User: The target is primosomal replication protein N from Neisseriales: MQNQLVLTAAVEREDALRYTPAGLPVLEMWLRHQSRQREAGFERDVGCEVQALLIGEAARKLSGSLAGKMVTVSGFLSQRSLRNPRLVLHIEHVEFVKG

The starting binder is a nanobody, numbered sequentially along its chain: EVQLVESGGGLVQTGDSLRLSCAASGSTFRPGSMAWFRQAPGKQRELVARVRINGRTEYADFAKVRFTISRDTAKQTVYLQMSSLRPEDTAVYYCAVSINLDKYWGQGTQVTVSS

Computed backbone of the complex, before any changes:
């Protein structure tokens, strides 16, 4: 069953690297998106802020390098936890936007 | 384990068209960006075209008029449509994909364009 989001956004805030109890690195961040989108035949300005996380070796490699950068990310959405319905983007891929 | 299988290469005449394909298999992760590179004898491997995570395409100058990159995300497959082929397009063409931060390469497919 498909669950994929692709988003181009500025990394507004990057938290310090942390680790799961199992020792996996986790990097949490906030992404700010702004664009124009077509909806029901009309163009409108849209903006959102998305909490995202990256788990694993990629988190270690990218820690400290994302804040203030423009990125394109892809991944899946999940609730923060069973008791917290806030959506979080679980990042699978990150590409820096040049320029 | 990720495997990239290129196909569609061969011997053709100047002016012909070819369509290369590359399927990514064996991974639980979806590929990020996908690209085609080529390497002619005695030359360095060079980018031909790339399709980024967001679907944007990028082309080398020599390719932007005659070649088209596309991807089928459901099949995890990338294509290179090559038109108006010239002898200088003769090279081994390599598929490349990103998974996480790592780049993976195929074994290459030979394209030979005779006059």
């Amino acid at each position: 069953m498909q669950n994929q989001l692709v988003l181009t956004a500025a990394v507004e805030r990057e938290d310090a690297l942390r680790y799961t109890p199992a020792g996996l690195p986790v990097l949490e961040m906030w992404l700010r998106h702004q664009s124009r989108q077509r909806e029901a035949g009309f163009e409108r300005d849209v903006g959102c802020e998305v909490q995202a996380l990256l788990i694993g070796e990629a988190a270690r490699k990218l820690s400290g390098s994302l804040a203030g950068k423009m990125v394109t990310v892809s991944g899946f959405l999940s609730q923060r936890s069973l008791r917290n319905p806030r959506l979080v983007l679980h990042i699978e891929h990150v590409e820096f936007v040049k320029g | 384990e990720v495997q990239l299988v290129e196909s569609g290469g061969g011997l053709v005449q100047t002016g012909d068209s070819l369509r290369l394909s590359c399927a990514a298999s064996g991974s639980t992760f979806r590929p990020g960006s996908m690209a085609w590179f080529r390497q002619a004898p005695g030359k360095q491997r060079e980018l031909v075209a790339r399709v980024r995570i967001n679907g944007r395409t990028e082309y080398a100058d020599f390719a932007k008029v005659r070649f088209t990159i596309s991807r089928d995300t459901a099949k995890q497959t990338v294509y290179l449509q090559m038109s108006s082929l010239r002898p200088e397009d003769t090279a081994v063409y390599y598929c490349a994909v990103s998974i996480n931060l790592d780049k993976y390469w195929g074994q290459g497919t030979q394209v030979t364009v005779s006059s």

Expert: All structures and binding outcomes here are computed predictions, and none is measured in an assay.

User: Compared with the starting design, does I53V improve predicted binding?

Expert: Yes, predicted binding improves. Ile53, in the binder's CDR2, packs against the target's Thr72, His93 and Glu95, and its backbone hydrogen-bonds to Glu95. Valine, one carbon smaller, keeps only the His93 contact. The binder's Arg30 and Gly32 lose their backbone hydrogen bonds to His93, but its Asn100 now rests on that histidine and hydrogen-bonds to the target backbone at Glu92 and Val94. The smaller side chain may let the loops settle differently along this strand. This variant becomes the baseline.

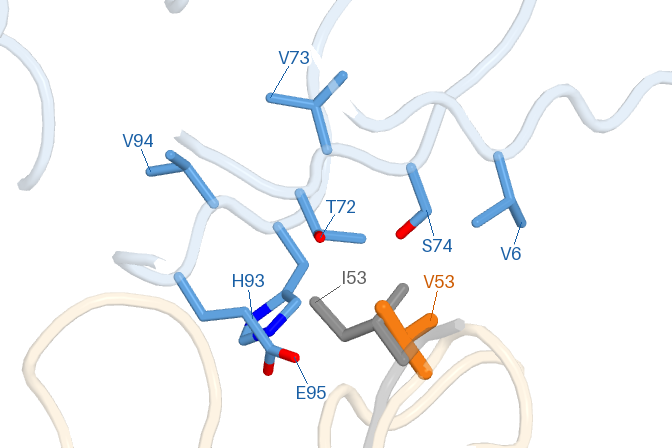
I53V near the target's Thr72, His93 and Glu95, with the old side chain in gray, the new in orange and target residues in blue. Here and below, any dashes link polar atoms that lie close in one sampled model; the text follows the consensus of the predictions, so the two can differ.

User: Would swapping the baseline for P31M/N54S/L101F give a better predicted binder?

Expert: Yes, a predicted improvement. In CDR3, Leu101 lies against Lys61 and Leu62 of the target's helix, and phenylalanine also covers Ala58, plausibly because its ring offers more nonpolar surface. Met31 grazes the target's Gln4 and Ser74 where proline had no stable contact, and Ser54 keeps asparagine's contact with Thr72. The binder's Arg52 and Val53 also engage Glu95. All three substitutions carry forward, sharing the credit.

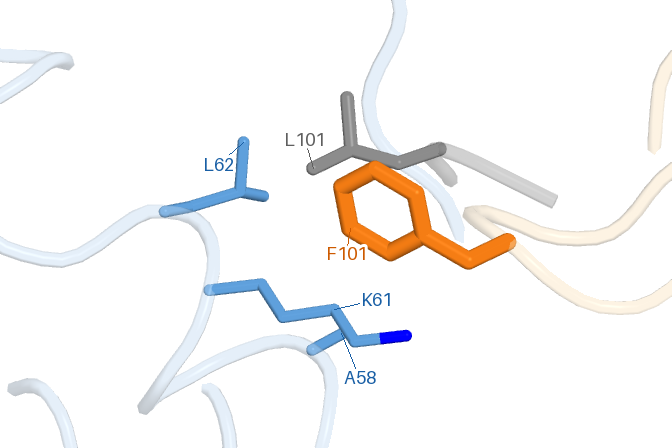
L101F beside the target's Ala58, Lys61 and Leu62.

User: Might V53M/S54L/F101L be expected to bind more poorly?

Expert: Yes, much poorer binding is expected, and no reliable bound structure emerges. Val53 and Ser54 sit against the target's Thr72, with valine also reaching His93 and Glu95, so two larger side chains may crowd that surface. Leu101 gives up the ring on the helix, but earlier designs accommodate it, which makes the CDR2 pair the likelier cause.

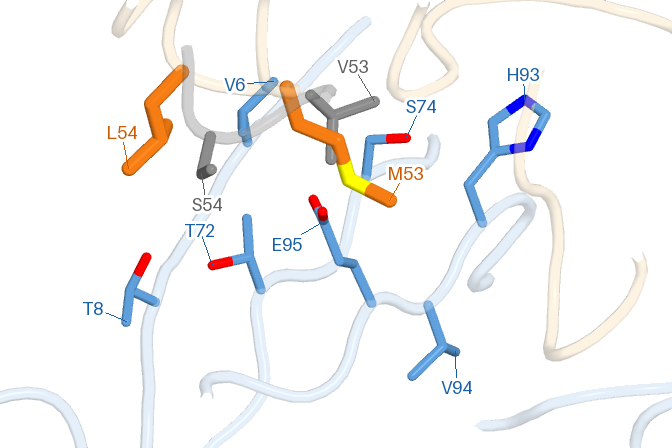
V53M and S54L near the target's Thr72, His93 and Glu95.

User: Imagine a version differing from the baseline only by R52N/F101E. How would its affinity compare?

Expert: Predicted affinity is far lower, and the docking is uncertain. Asparagine lacks the reach and positive charge of the binder's Arg52, which lies against the target's Glu95. Glutamate replaces Phe101 with a charge beside the target's nonpolar Ala58 and Leu62, probably a poor match even with Lys61 nearby. Either could be responsible.

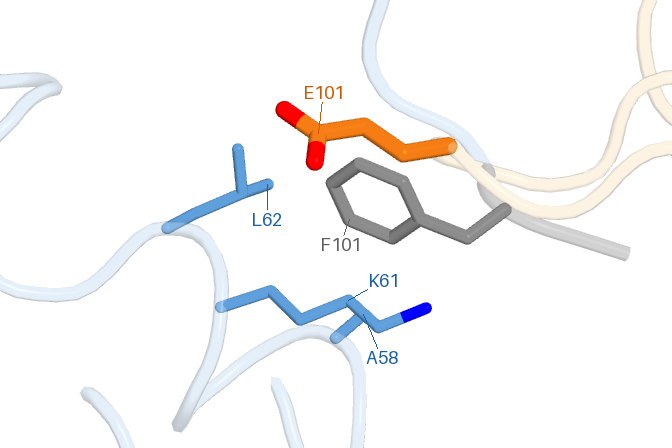
F101E beside the target's Ala58, Lys61 and Leu62.

User: Does F29D improve predicted binding over the baseline?

Expert: No, predicted binding declines sharply, with no dependable placement on the target. Phe29, in CDR1, only brushes the target's Gln4, so contacts don't explain this. A hydrophobic residue here often anchors the loop to the nanobody's core, which aspartate may fail to do.

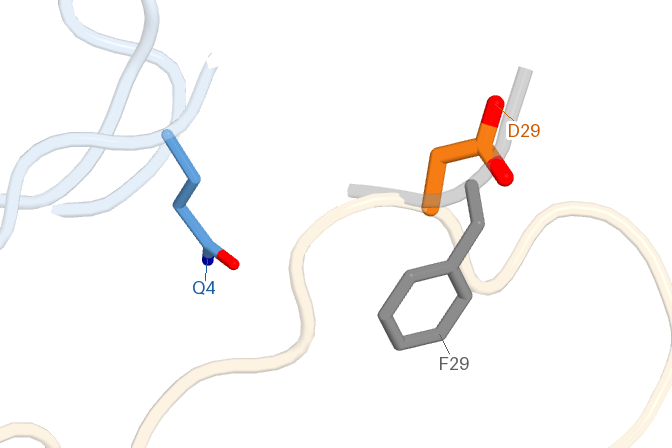
F29D near the target's Gln4.

User: Would G32Q/S33T/S98P be a step up from the baseline?

Expert: No, it is a large predicted setback, leaving the complex ill defined. The binder's Gly32, Ser33 and Ser98 all skim the target's His93, and Ser33 also skims Glu95. Little direct contact is at stake, but added bulk in CDR1 or a rigid proline in CDR3 could distort the loops.

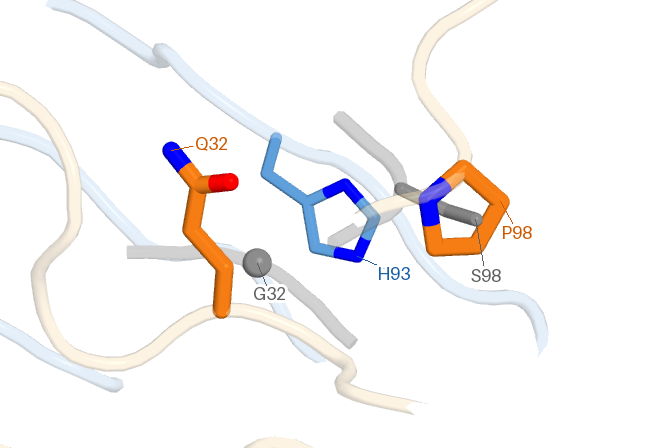
G32Q and S98P near the target's His93, with the variant laid onto the earlier design's pose.

User: Should M31Y/S54N/N100Y be expected to bind more weakly?

Expert: Yes, far weaker binding is expected, without a convincing bound arrangement. The binder's Asn100 touches the target's Ala58 and hydrogen-bonds with Glu92, His93 and Val94. Its small amide suits the exposed backbone of a strand, and a tyrosine ring probably cannot reproduce those bonds. Met31 makes only light contact and Asn54 is tolerated in earlier designs, so position 100 is the main suspect, though it is not isolated.

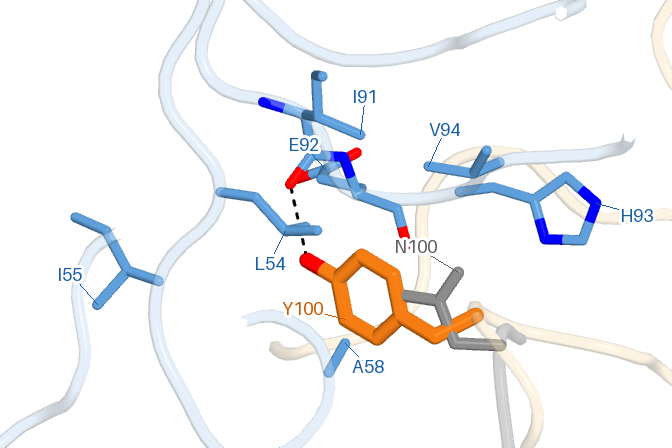
N100Y among the target's Ala58, Glu92, His93 and Val94.

User: How would affinity compare with R30K/R56E?

Expert: Predicted affinity is higher than the baseline's. Lys30 rests on the target's Glu92 as arginine did, keeping a positive charge beside that acid. At binder position 56, a glancing contact with the target's Val97 gives way to one with Lys98, whose charge complements glutamate. The binder's Arg52 gains a salt bridge to Glu95 and a hydrogen bond to the Phe96 backbone, while its Met31 packs against Val6. Removing a nearby positive charge may help Arg52 settle, but the two substitutions aren't separated. Both join the baseline.

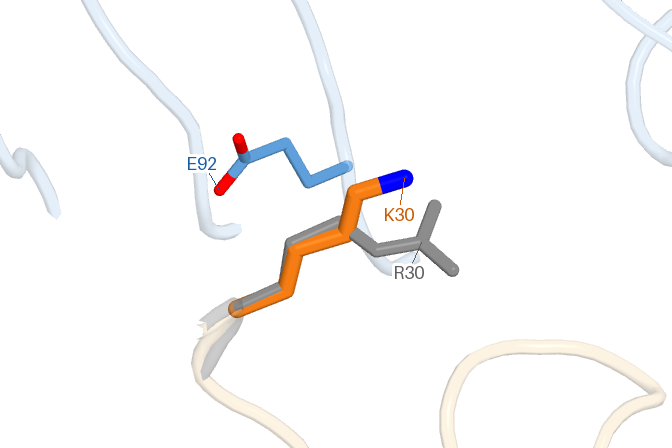
R30K beside the target's Glu92.

User: Does S33A/S98T/I99L bind better than that baseline in the predictions?

Expert: Yes, predicted binding improves. Before and after, binder position 33 lightly touches the target's His93 and Glu95, position 98 His93, and position 99 Glu92 and His93. The contacts therefore don't account for the gain, though these conservative substitutions may subtly improve loop packing. All three are kept.

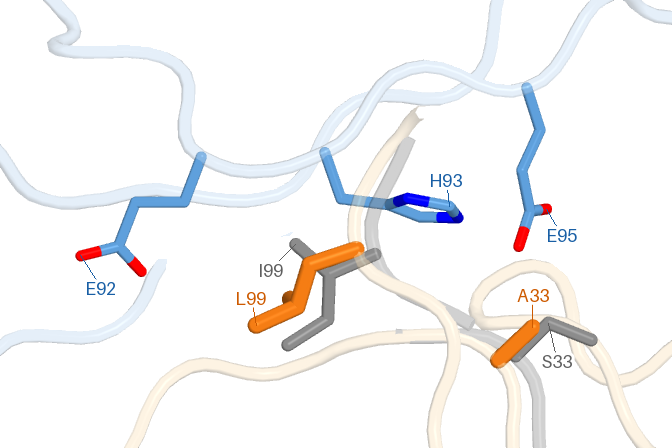
S33A and I99L near the target's Glu92, His93 and Glu95.

User: Would replacing the baseline with G32F/V53T/N100G help?

Expert: No, it is a major predicted setback, and the binder finds no clear position. Glycine removes the Asn100 amide that bonds to the target's backbone, threonine makes the Val53 contact with His93 and Glu95 more polar, and phenylalanine adds a ring where Gly32 just meets His93. Any of these could contribute.

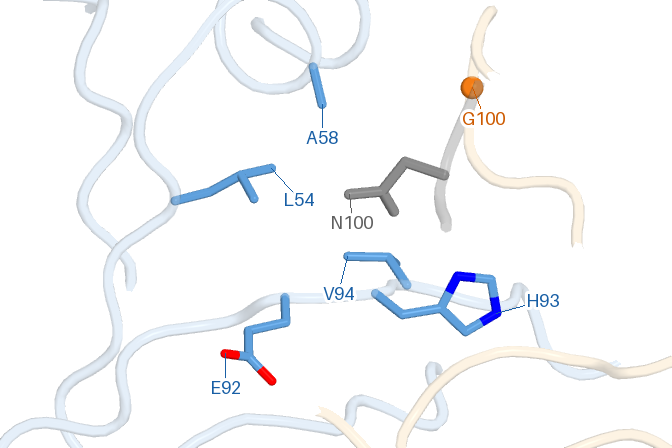
N100G near the target's Glu92, His93 and Val94, with the variant laid onto the earlier design's pose.

User: Might F29Q/V53N/F101W bind more poorly?

Expert: Yes, it is expected to bind much more poorly, with no trustworthy complex. The binder loses the Phe29 ring again and trades nonpolar Val53 for an amide. Tryptophan stays aromatic but may be too large for Phe101's place against the target's Ala58, Lys61 and Leu62. This combination cannot show whether tryptophan alone would fit.

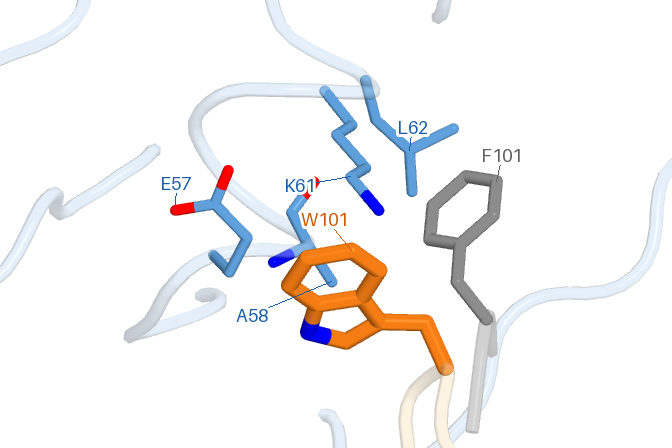
F101W near the target's Ala58, Lys61 and Leu62, with the variant laid onto the earlier design's pose.

User: Suppose only R52Y/S54N is changed. What happens to affinity?

Expert: Predicted affinity is much lower, and the binding mode is unresolved. Tyrosine cannot replace the salt bridge from the binder's Arg52 to the target's Glu95, and probably loses the bond to Phe96 too. Ser54 touches Thr72 and bonds through its backbone to Glu95, but earlier designs accept asparagine there, so losing arginine seems the larger problem.

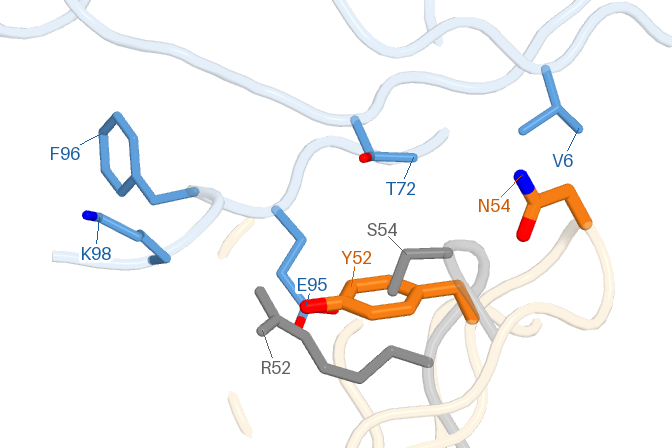
R52Y and S54N near the target's Thr72, Glu95 and Phe96.

User: Does V53T alone improve predicted binding?

Expert: No, predicted binding falls steeply, and no credible docking remains. Threonine has nearly valine's shape, with a hydroxyl replacing one methyl. That suggests the spot against the target's His93 and Glu95 needs a nonpolar group, perhaps because a buried hydroxyl finds no partner.

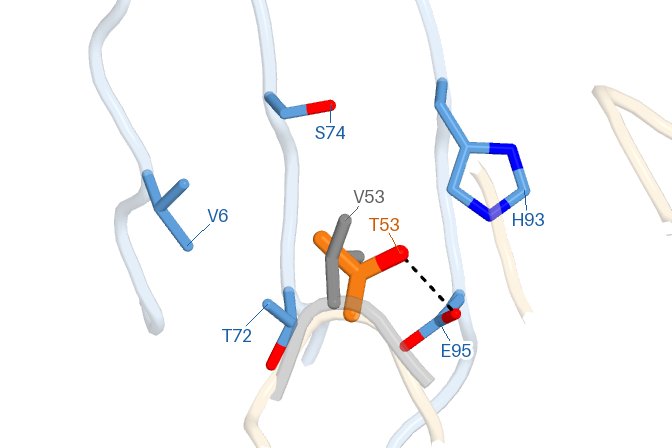
V53T near the target's Thr72, His93 and Glu95.

User: Would R52L/N100G be an improvement on the baseline?

Expert: No, it is a severe predicted setback, with the binder's placement in doubt. Leucine cannot make Arg52's polar bonds to the target's Glu95 and Phe96, and glycine lacks the side chain Asn100 uses to reach Glu92 and Val94. Two likely anchors go together, so their shares are unknown.

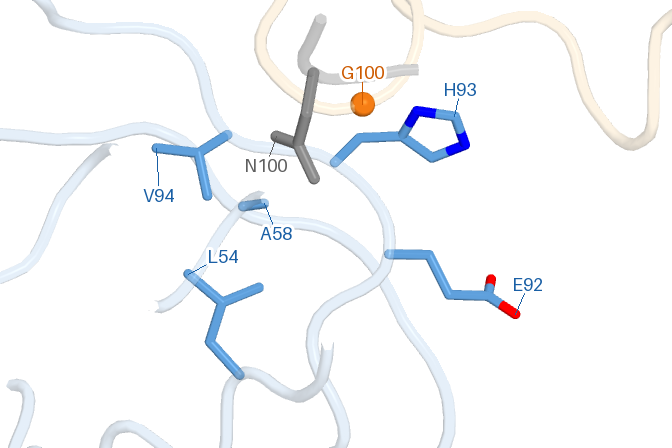
N100G near the target's Glu92, His93 and Val94.

User: Is V53Y expected to weaken binding?

Expert: Yes, predicted binding is far weaker, and no well-defined complex forms. Valine fits compactly against the target's His93 and Glu95 while its backbone bonds to Glu95. Tyrosine's ring is probably too bulky to allow that close approach.

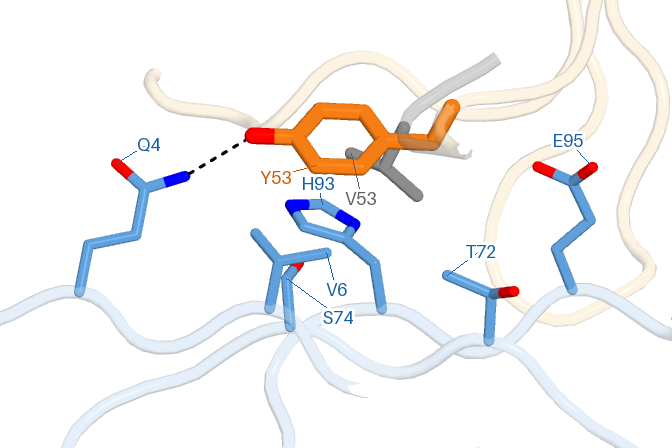
V53Y near the target's Val6, Thr72, His93 and Glu95.

User: How would the affinity of R52K/V53L compare?

Expert: Predicted affinity is far lower, although this variant does have a defined bound structure. Leu53 keeps valine's contacts and adds the target's Val6, Thr72, Val73 and Ser74. The binder's Lys30 gains a salt bridge to Glu92, and its Met31 a backbone hydrogen bond to Gln4. However, Lys52 merely rests on Glu95, losing arginine's salt bridge and its bond to Phe96, and Ser54 leaves Thr72. The added contacts apparently don't compensate. Lysine may lack the necessary geometry, or leucine may displace the loop.

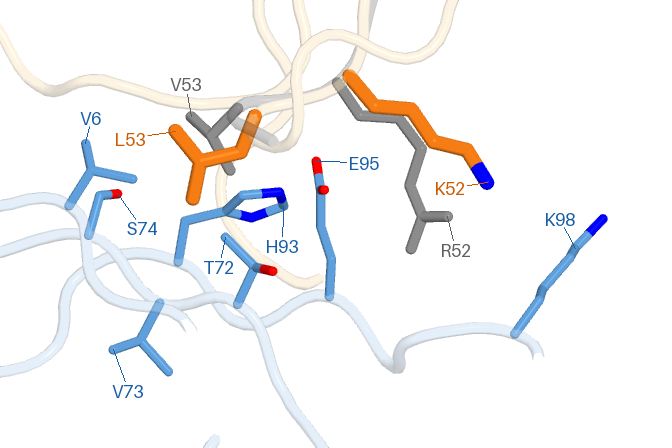
R52K and V53L near the target's Val6, Thr72, His93 and Glu95.

User: Does T98N/N100L improve predicted binding over the baseline?

Expert: No, predicted binding declines greatly, with no reliable docking. Leucine resembles asparagine in size, but its side chain cannot hydrogen-bond to the target's Glu92 and Val94 backbone. The binder's Thr98 only grazes His93, so the lost amide at position 100 is the likelier explanation, though Asn98 could also disturb the loop.

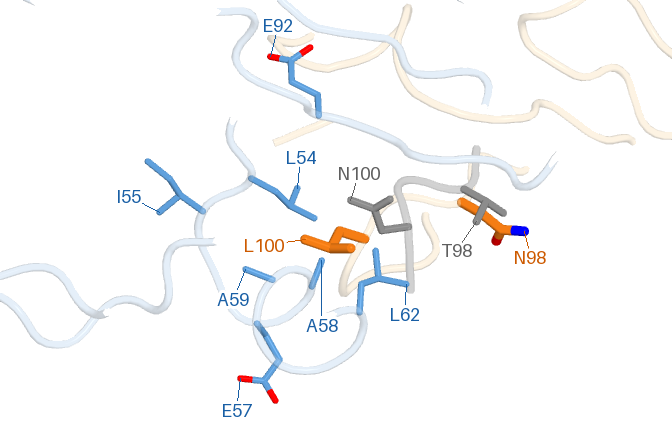
T98N/N100L near the target's Ala58, Leu62 and Glu92, with the variant laid onto the earlier design's pose.

User: Which design is best overall?

Expert: The baseline carrying R30K/P31M/S33A/I53V/N54S/R56E/S98T/I99L/L101F is predicted to bind far better than the start, with a confidently modelled interface: EVQLVESGGGLVQTGDSLRLSCAASGSTFKMGAMAWFRQAPGKQRELVARVRVSGETEYADFAKVRFTISRDTAKQTVYLQMSSLRPEDTAVYYCAVTLNFDKYWGQGTQVTVSS

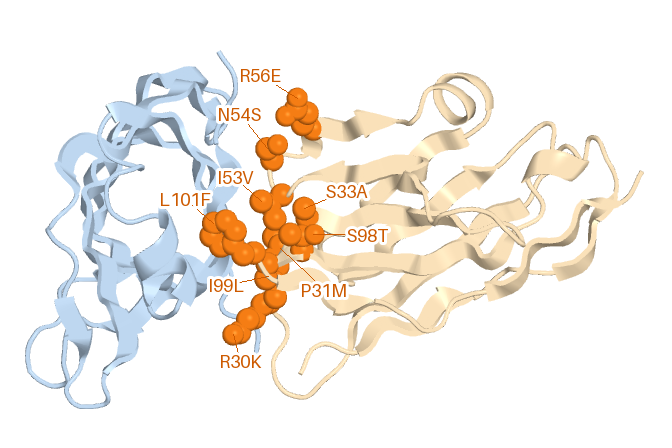
The final complex, with the target pale blue, the binder pale orange and side chains that differ from the start as orange spheres.

User: What does this target want from a binder?

Expert: The predictions favor gripping the target's strand from Glu92 to Phe96 while covering the neighboring helix. On the binder, that means arginine at 52 to pair with Glu95 and bond to the Phe96 backbone, and compact, nonpolar valine at 53 against His93 and Glu95. Asparagine at 100 bonds to the backbone of Glu92 and Val94, and a hydrophobic residue at 101, phenylalanine in the best design, covers Ala58, Lys61 and Leu62. Supporting these are the binder's Lys30 by Glu92, Met31 on Ser74 and small Ser54 on Thr72.

The clearest things to avoid are a polar or bulky aromatic side chain at binder position 53 and aspartate in place of Phe29, since single substitutions show those predicted losses. Every variant replacing Arg52, Asn100 or Gly32 also fares far worse, though always alongside other substitutions. The predictions favor preserving those residues and making modest changes around them.